# Shaping a minibinder for a DUF2507 protein

A tyrosine sits on one helix of this site, its ring offering a surface to pack against and its hydroxyl a partner for hydrogen bonds. The target is a DUF2507 domain-containing protein from Ligilactobacillus saerimneri, and the binder has 75 residues and four helices. All structures and outcomes here are model predictions, not laboratory measurements.

Target sequence: MHKELIEQALAHPELGSTLGYELIRDMLLPSIVGEDSNFMYWAGKKLAREIALATDEDIFSFFVAANWGELTRVKSNAHQQKFTLTGPIIALRHQNNSHTPQFLLETGFLAQTIEQQTGLVTEGVLENDTKKNNKISILIQTDPKTPTSDELSPDTTPLAFTALLHPEDK

Starting binder: GSSSSASPSNAINRAIMKLILEELGIPEEVIEEILSEDFLRELVEAVVEYMSSGDSESFEEFFERFLERFRERSS

Predicted complex (target, then binder):
Amino acid sequence: MHKELIEQALAHPELGSTLGYELIRDMLLPSIVGEDSNFMYWAGKKLAREIALATDEDIFSFFVAANWGELTRVKSNAHQQKFTLTGPIIALRHQNNSHTPQFLLETGFLAQTIEQQTGLVTEGVLENDTKKNNKISILIQTDPKTPTSDELSPDTTPLAFTALLHPEDK
Amino acid sequence: GSSSSASPSNAINRAIMKLILEELGIPEEVIEEILSEDFLRELVEAVVEYMSSGDSESFEEFFERFLERFRERSS
């Protein structure tokens, strides 16, 4: 049920193109990727390899700019980091996909970004121990004993995303 | 005259969606069509009608019909 998305489109016609991207992601893509539940997670990882965000500030700014929500790190140690994702888009997307959460893109992106920063094999999972309409939790698990082969010869220059948003400050 | 100005959020979302569609093997020509401003705007309007009509048609069937009609008007 995408009623809230439709109501937003009617109330804010200036957002038409932006809402079109959300419709493609939330309505069209599930019909294409159907039973391949891991596709969006791997797509997030590929996106992270191409963007290669430089800092935590870049990660948080990217999430806001991409309309993925407000990302907060709430816990961190050598093996695990826990993040929460909040904001109006989280509630909207959660209600529209009541049987299949559509946050695997964000989860894969975050896991791969952290893997590139640490050089250690890292994966992410959505935590499902709390039903909340406007908040999800992402658990990032890093294996400190398993370095990545990609980090032995990095081919990608990290993107200073925050600086790109404000080019005149240079 | 009026001109549409893309926000930074729109540019980022276009890039994200282009990458996803490329990973699905969608041809470049179709990707450019699907991500055009005209297509997206018309899609939003058509989805509003589709959801309001109470149609038994699946979204996939609706989208294929919509894409065919969009192409006929654009050719």
């Amino acid at each position: 049920m995408h009623k809230e998305l439709i109501e937003q489109a009617l109330a804010h016609p200036e957002l038409g193109s932006t809402l079109g991207y959300e419709l493609i992601r939330d309505m069209l893509l599930p019909s294409i990727v159907g039973e391949d539940s891991n596709f969006m997670y791997w797509a997030g990882k590929k996106l992270a390899r191409e963007i290669a965000l430089a800092t935590d500030e870049d990660i948080f700014s990217f999430f806001v700019a991409a309309n993925w929500g407000e990302l907060t790190r709430v816990k961190s140690n050598a093996h695990q980091q826990k993040f929460t994702l909040t904001g109006p888009i989280i509630a909207l997307r959660h209600q529209n996909n009541s049987h299949t959460p559509q946050f695997l893109l964000e989860t894969g992106f975050l896991a791969q970004t952290i893997e590139q920063q640490t050089g250690l094999v890292t994966e992410g999972v959505l935590e499902n121990d709390t039903k909340k309409n406007n908040k999800i939790s992402i658990l990032i698990q890093t294996d400190p004993k398993t370095p990545t082969s990609d980090e032995l010869s990095p081919d990608t220059t990290p993107l200073a995303f925050t600086a790109l948003l404000h080019p005149e400050d240079k | 005259g009026s001109s549409s100005s893309a926000s930074p959020s729109n540019a980022i979302n276009r890039a994200i969606m282009k990458l996803i569609l490329e990973e699905l093997g969608i041809p470049e020509e179709v990707i450019e069509e699907i991500l055009s401003e005209d297509f997206l705007r018309e899609l939003v309007e058509a989805v509003v009608e589709y959801m309001s009509s109470g149609d038994s048609e699946s979204f996939e069937e609706f989208f294929e019909r919509f894409l065919e009609r969009f192409r006929e008007r654009s050719s």

That tyrosine is the target's Y21. Each candidate makes several binder substitutions at once and is compared with the working design, the best so far.

## I to F at position 16, I to T at 34, M to A at 51

How does one larger side chain fare alongside two smaller ones? Computed binding goes down. On helix 1, F16 keeps the target's L47 and W68 and adds I51, F62 and F109. However, T34 only grazes target I24, and A51 loses target H2 and I6. These losses may outweigh the ring's gains.

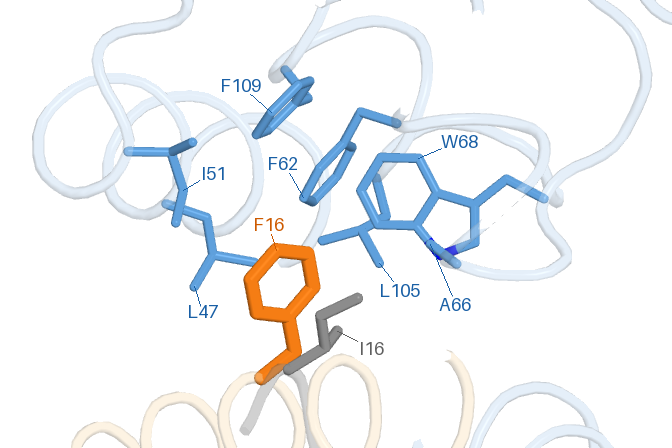
I to F at position 16 near target L47, F62 and W68, with the old side chain gray, the new orange and target residues blue. These views use one predicted model apiece and draw its polar contacts as dashes; the discussion ignores those that don't recur across predictions.

## E to D at position 23, L to I at 35, E to Q at 37, F to M at 63

What comes of these fairly conservative swaps? They bring computed binding down. D23 keeps the salt bridge to target K46, M63 still meets target L28, and Q37 gains a hydrogen bond to target S17. I35, branched closer to the backbone than leucine, largely leaves target Y21, a possible cost.

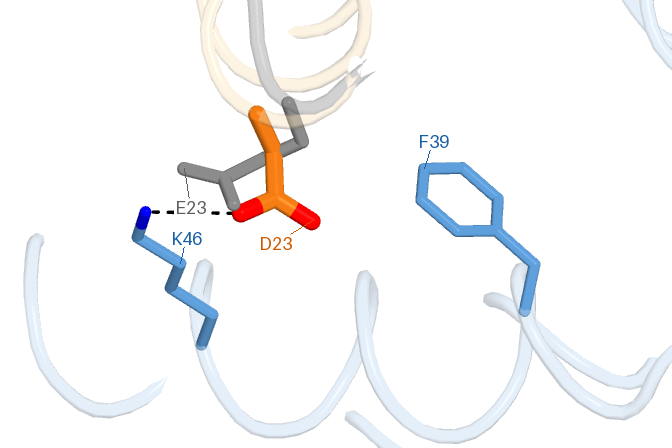
E to D at position 23, with target F39 and K46.

## N to E at position 10, I to N at 20, L to K at 43, F to E at 59

What happens with more polar side chains on three helices? Computed binding goes down sharply, and the binder cannot be placed reliably. The old I20 lay against target L29, F39 and L105, and F59 against target M27 and L28. Polar groups probably suit such greasy surroundings poorly, though no single cause is isolated.

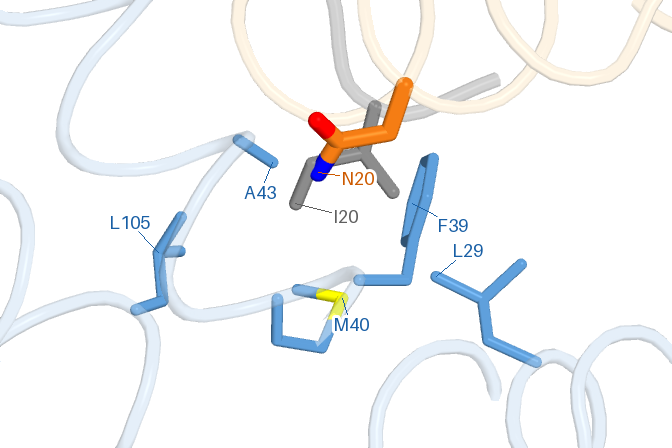
I to N at position 20, with target L29, F39 and L105.

## I to T at position 12, L to E at 21, I to T at 34, V to A at 44

How does the binder respond to less hydrophobic bulk? Computed binding goes far down, again without a trustworthy arrangement of the complex. I12 had nestled among target F62, A65, A66 and F161, and V44 against target L19 and L23. Thinning several nonpolar contacts together may leave too little to hold the binder.

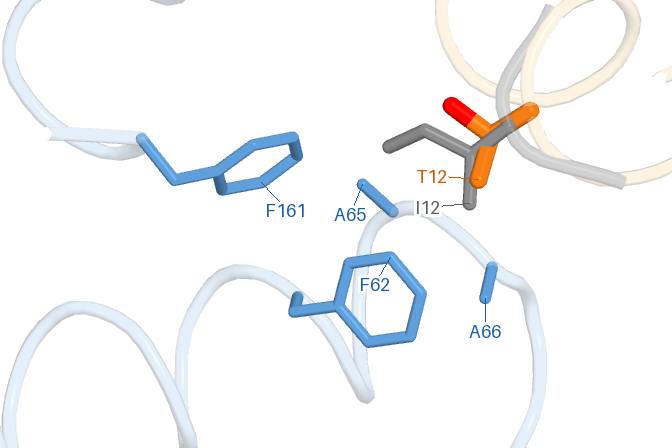
I to T at position 12, with target F62, A65, A66 and F161.

## L to F at position 40, L to Q at 43, F to H at 59, E to W at 60

What follows from reworking helices 3 and 4? Computed binding goes down steeply. F40 adds target S17 and Q43 settles against target L23, but H59 gives up target M27 and L28, and W60 loses target S31. Binder F63 and L67 pick up M27 and L28, so the contacts only partly explain so large a drop.

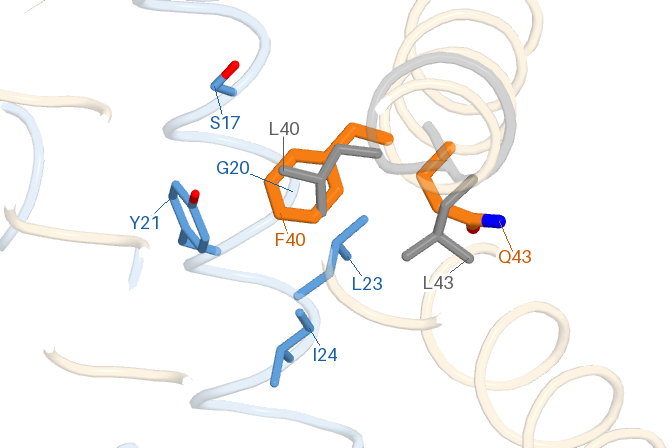
L to F at position 40 and L to Q at 43, with target S17, Y21, L23 and I24.

## L to I at position 24, E to S at 37, V to Y at 44, F to Y at 59

How does a candidate with two new tyrosines compare? Its computed binding goes down. Y44 trades target L23 for A9 and G16 while keeping L19, and Y59 holds target M27 but loses L28. The binder's I24 retains leucine's partners. Reduced coverage of the two target leucines may matter.

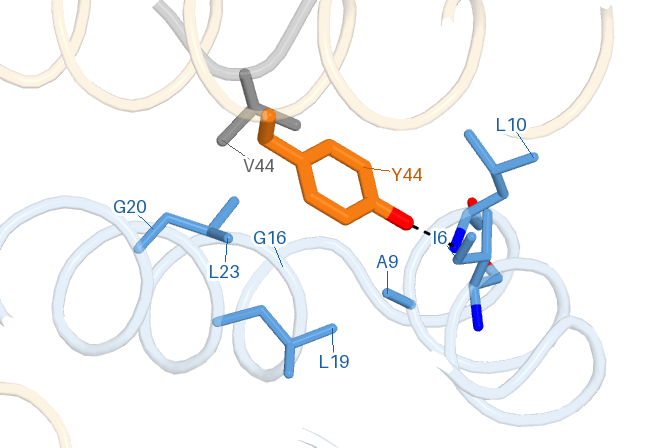
V to Y at position 44, with target A9, G16, L19 and L23.

## S to P at position 9, I to V at 20, L to V at 21, E to R at 60

What do a proline, two valines and an arginine bring? Down goes computed binding. Proline lacks serine's ability to donate a hydrogen bond, and the bond to the backbone of target A65 disappears. The shorter V20 exchanges target L29 and F39 for M40 and A43, while R60 loses target S31.

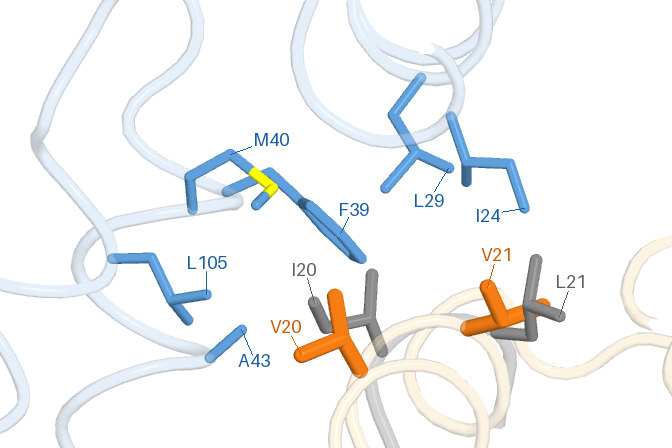
I to V at position 20 and L to V at 21, with target I24, L29, F39 and L105.

## N to L at position 10, I to M at 20, L to A at 43

How does this all-nonpolar set fare? Computed binding goes down. The flexible M20 keeps isoleucine's partners and adds target M40 and A43. But L10 cannot form asparagine's hydrogen bond to target T18, and it leaves target Y21 for S17. That polar link may be worth more than the added packing.

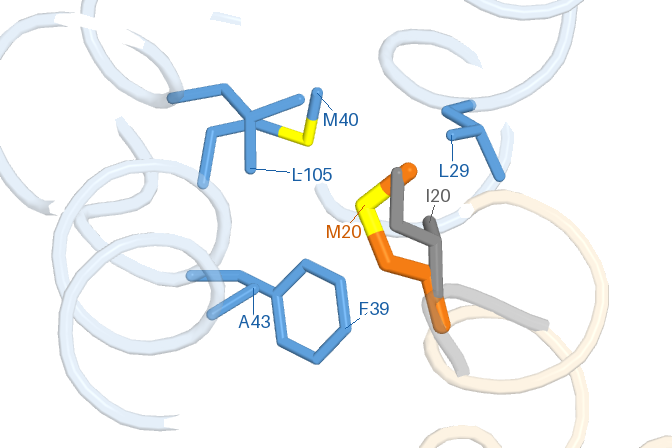
I to M at position 20, with target L29, F39, M40, A43 and L105.

## P to R at position 8, N to Q at 13, M to E at 51, E to S at 64

What is the effect of four polar replacements? Computed binding goes up, and this becomes the working design. Where proline had no lasting contact, R8 packs against target L165 and hydrogen-bonds to its backbone. The longer Q13 keeps target Y21 and reaches A66 and N67. E51 leaves target H2 and I6 for M27 and a hydrogen bond to S98, while S64 stays clear of the target. Longer polar side chains plausibly help by reaching the site's edges, though the credit cannot be divided.

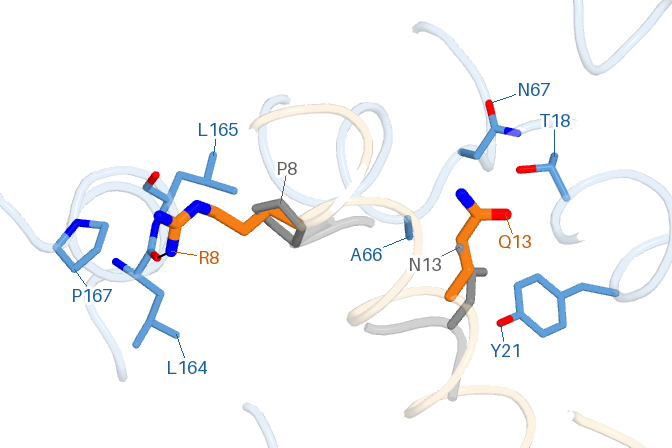
N to Q at position 13 and P to R at 8, with target Y21, A66, N67 and L165.

## A to M at position 15, I to F at 34, E to H at 60

What do three bulkier residues do? They send computed binding up, and all three join the working design. On helix 2, I34 had only skimmed target I24, whereas F34 lies against target L28. M15 brushes target I51, and H60 makes no stable contact. The ring covering a nonpolar leucine is the likeliest contributor.

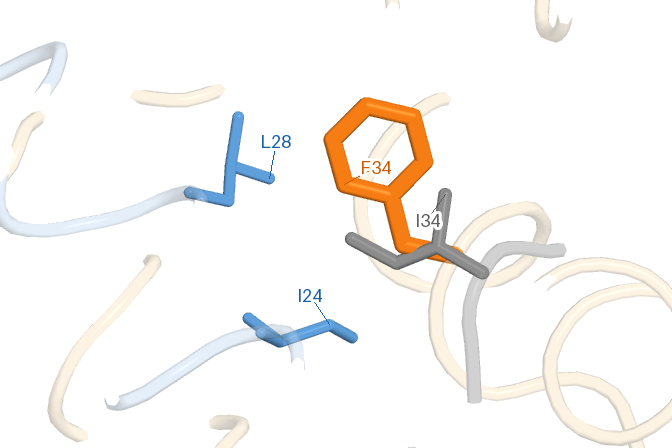
I to F at position 34, with target I24 and L28.

## L to K at position 24, V to Y at 44, F to N at 59

Where does a mix of charge, ring and amide lead? Computed binding holds about level, so the working design stays. K24 still packs against target V33 and F39, presumably through its hydrocarbon stem. This time Y44 keeps both target L19 and L23, adds L5, I6 and A9, and hydrogen-bonds to the L5 backbone. That may offset N59 losing target L28 and most of its hold on M27.

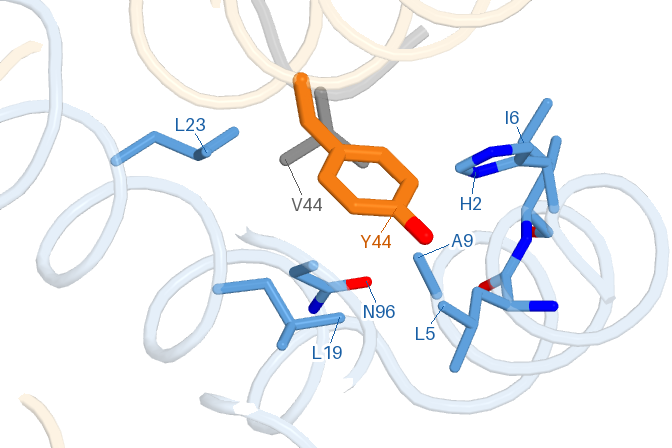
V to Y at position 44, with target L5, I6, A9, L19 and L23.

## N to Q at position 10, I to T at 12, R to V at 14

How does helix 1 take three nearby substitutions? Computed binding goes down. Q10 loses the hydrogen bond that N10 now makes to target Y21, and the smaller, more polar T12 no longer reaches target F161. V14 still touches Y21, making the first two the likelier causes.

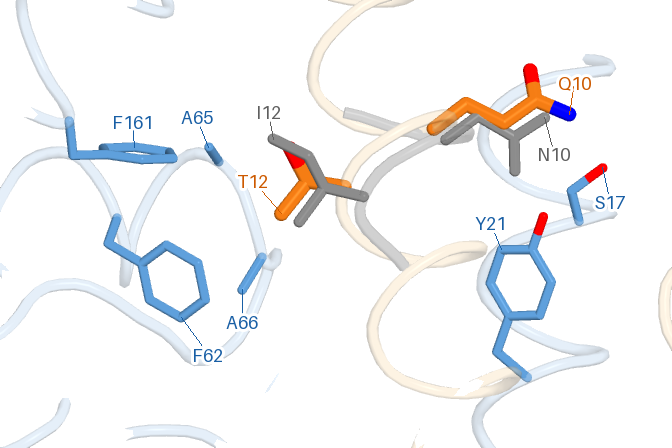
I to T at position 12 and N to Q at 10, with target Y21, F62 and F161.

## R to M at position 8, M to K at 17, L to I at 24, E to A at 51

What results from redistributing charge on helices 1 and 3? Computed binding goes a long way down. M8 touches target L165 without the backbone hydrogen bond. K17 loses target R25, perhaps through repulsion between like charges, and A51 gives up glutamate's light contacts. The binder's I24 adds target I32, but N10 and L35 lose their links to target Y21.

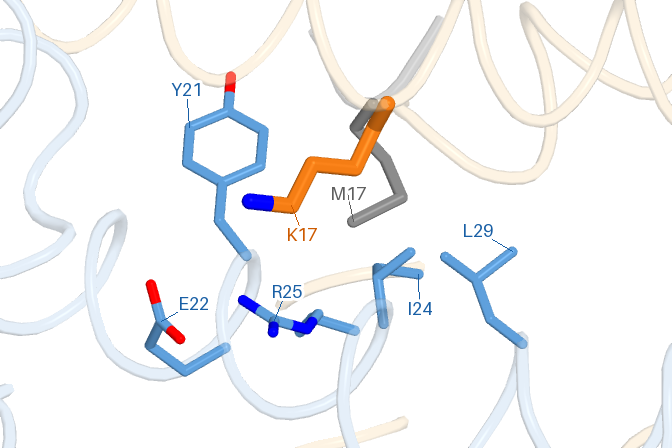
M to K at position 17, with target Y21, I24 and R25.

## E to D at position 23, E to I at 37, L to Y at 40, F to Y at 59

What if tyrosines arrive with a shorter acid and an isoleucine? The result takes computed binding sharply down. L40 had spanned target S17, G20 and Y21, while Y40 keeps only G20, suggesting the ring fits poorly there. Y59 again loses target L28. D23 preserves its salt bridge, and I37 stays off the target.

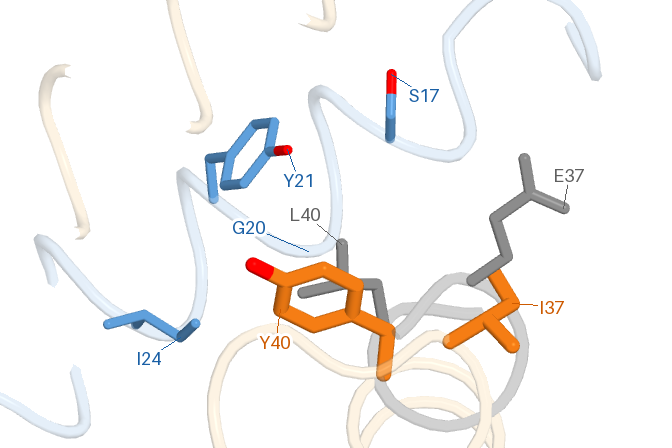
L to Y at position 40 and E to I at 37, with target S17, G20 and Y21.

## L to V at position 19, L to I at 35, V to R at 48, Y to K at 50

How do two branched residues and two positive charges fare? Computed binding goes down. V19 gains packing with target K46 and L47, and R48 keeps target I6, though it puts a charge beside that nonpolar residue. K50 loses a faint touch on target M27, and I35 once more slips from target Y21, a recurring suspect.

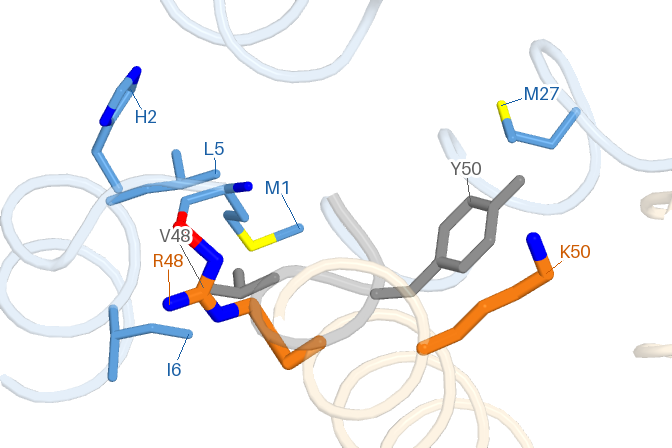
V to R at position 48 and Y to K at 50, with target I6 and M27.

## Q to H at position 13, L to M at 19, I to V at 20, L to Y at 21

What happens when the middle of helix 1 is remodelled? Computed binding moves down. H13 keeps glutamine's hydrogen bond to target T18 and adds bonds to E22 and the A66 backbone, but loses N67. M19 and the binder's new Y21 gain packing, while V20 keeps its partners. Binder N10 loses its bond to target Y21, yet the contacts give no clear explanation.

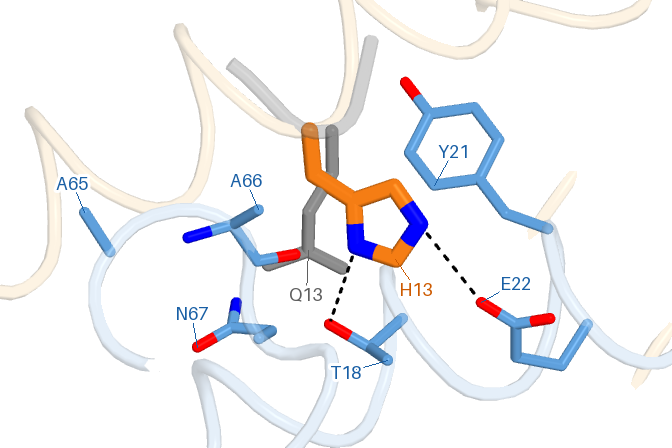
Q to H at position 13, with target T18, Y21, E22, A66 and N67.

## Q to K at position 13, E to L at 37, L to R at 40, S to D at 52

How does a candidate with three new charged residues compare? Its computed binding goes down. K13 trades the hydrogen bond with target T18 for a salt bridge to E22 and a bond to the A66 backbone. R40 hydrogen-bonds to the backbone of target S17, L37 packs against S17, and D52 grazes target M1. Binder N10 switches from target Y21 to T18. The cost of stripping water from the new charges may exceed these gains.

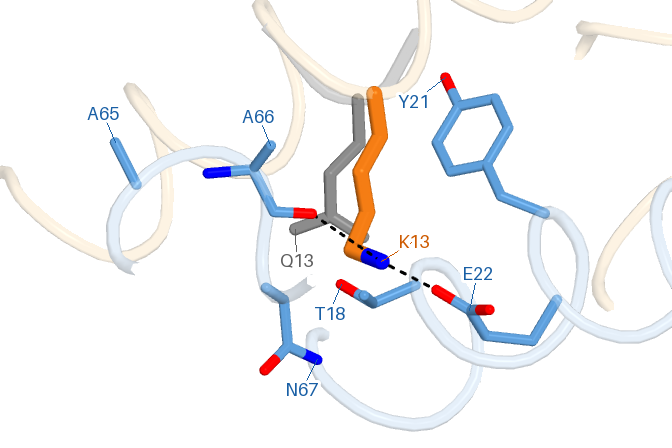
Q to K at position 13, with target T18, Y21, E22, A66 and N67.

## The overall best design

The best design carries R8, Q13, M15, F34, E51, H60 and S64. Its computed binding is far above the starting binder's, and its interface is predicted with confidence.

Final binder: GSSSSASRSNAIQRMIMKLILEELGIPEEVIEEFLSEDFLRELVEAVVEYESSGDSESFHEFFSRFLERFRERSS

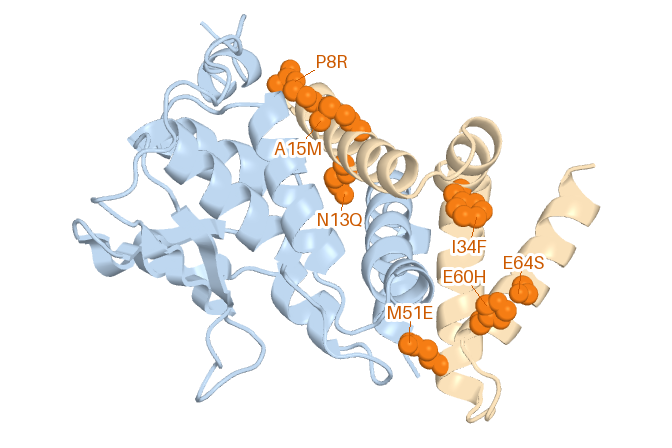
The final complex, with the target pale blue, the binder pale orange and side chains that differ from the start as orange spheres.

## What this target wants

The predictions favor a nonpolar face on helix 1: binder I12 against target F62 and F161, I16 against L47 and W68, and I20 against M40 and L105. Around target Y21, they favor N10 and Q13 for hydrogen bonding, with M17, L35 and L40 for packing. At the edges, binder R8 and S9 bond to the target backbone, and E23 pairs with target K46. Binder F34, F59 and F63 cover target L28, while V44 and V47 cover target L23. Positions 24, 44 and 59 allow some variation, at least in combination.

The predictions disfavor polar residues at binder positions 12 and 20, isoleucine at 35, lysine at 17, and rings or charge at 40. These are tendencies, since no substitution was tested alone. Extra contacts often fail to raise computed binding when the hold on target Y21 loosens.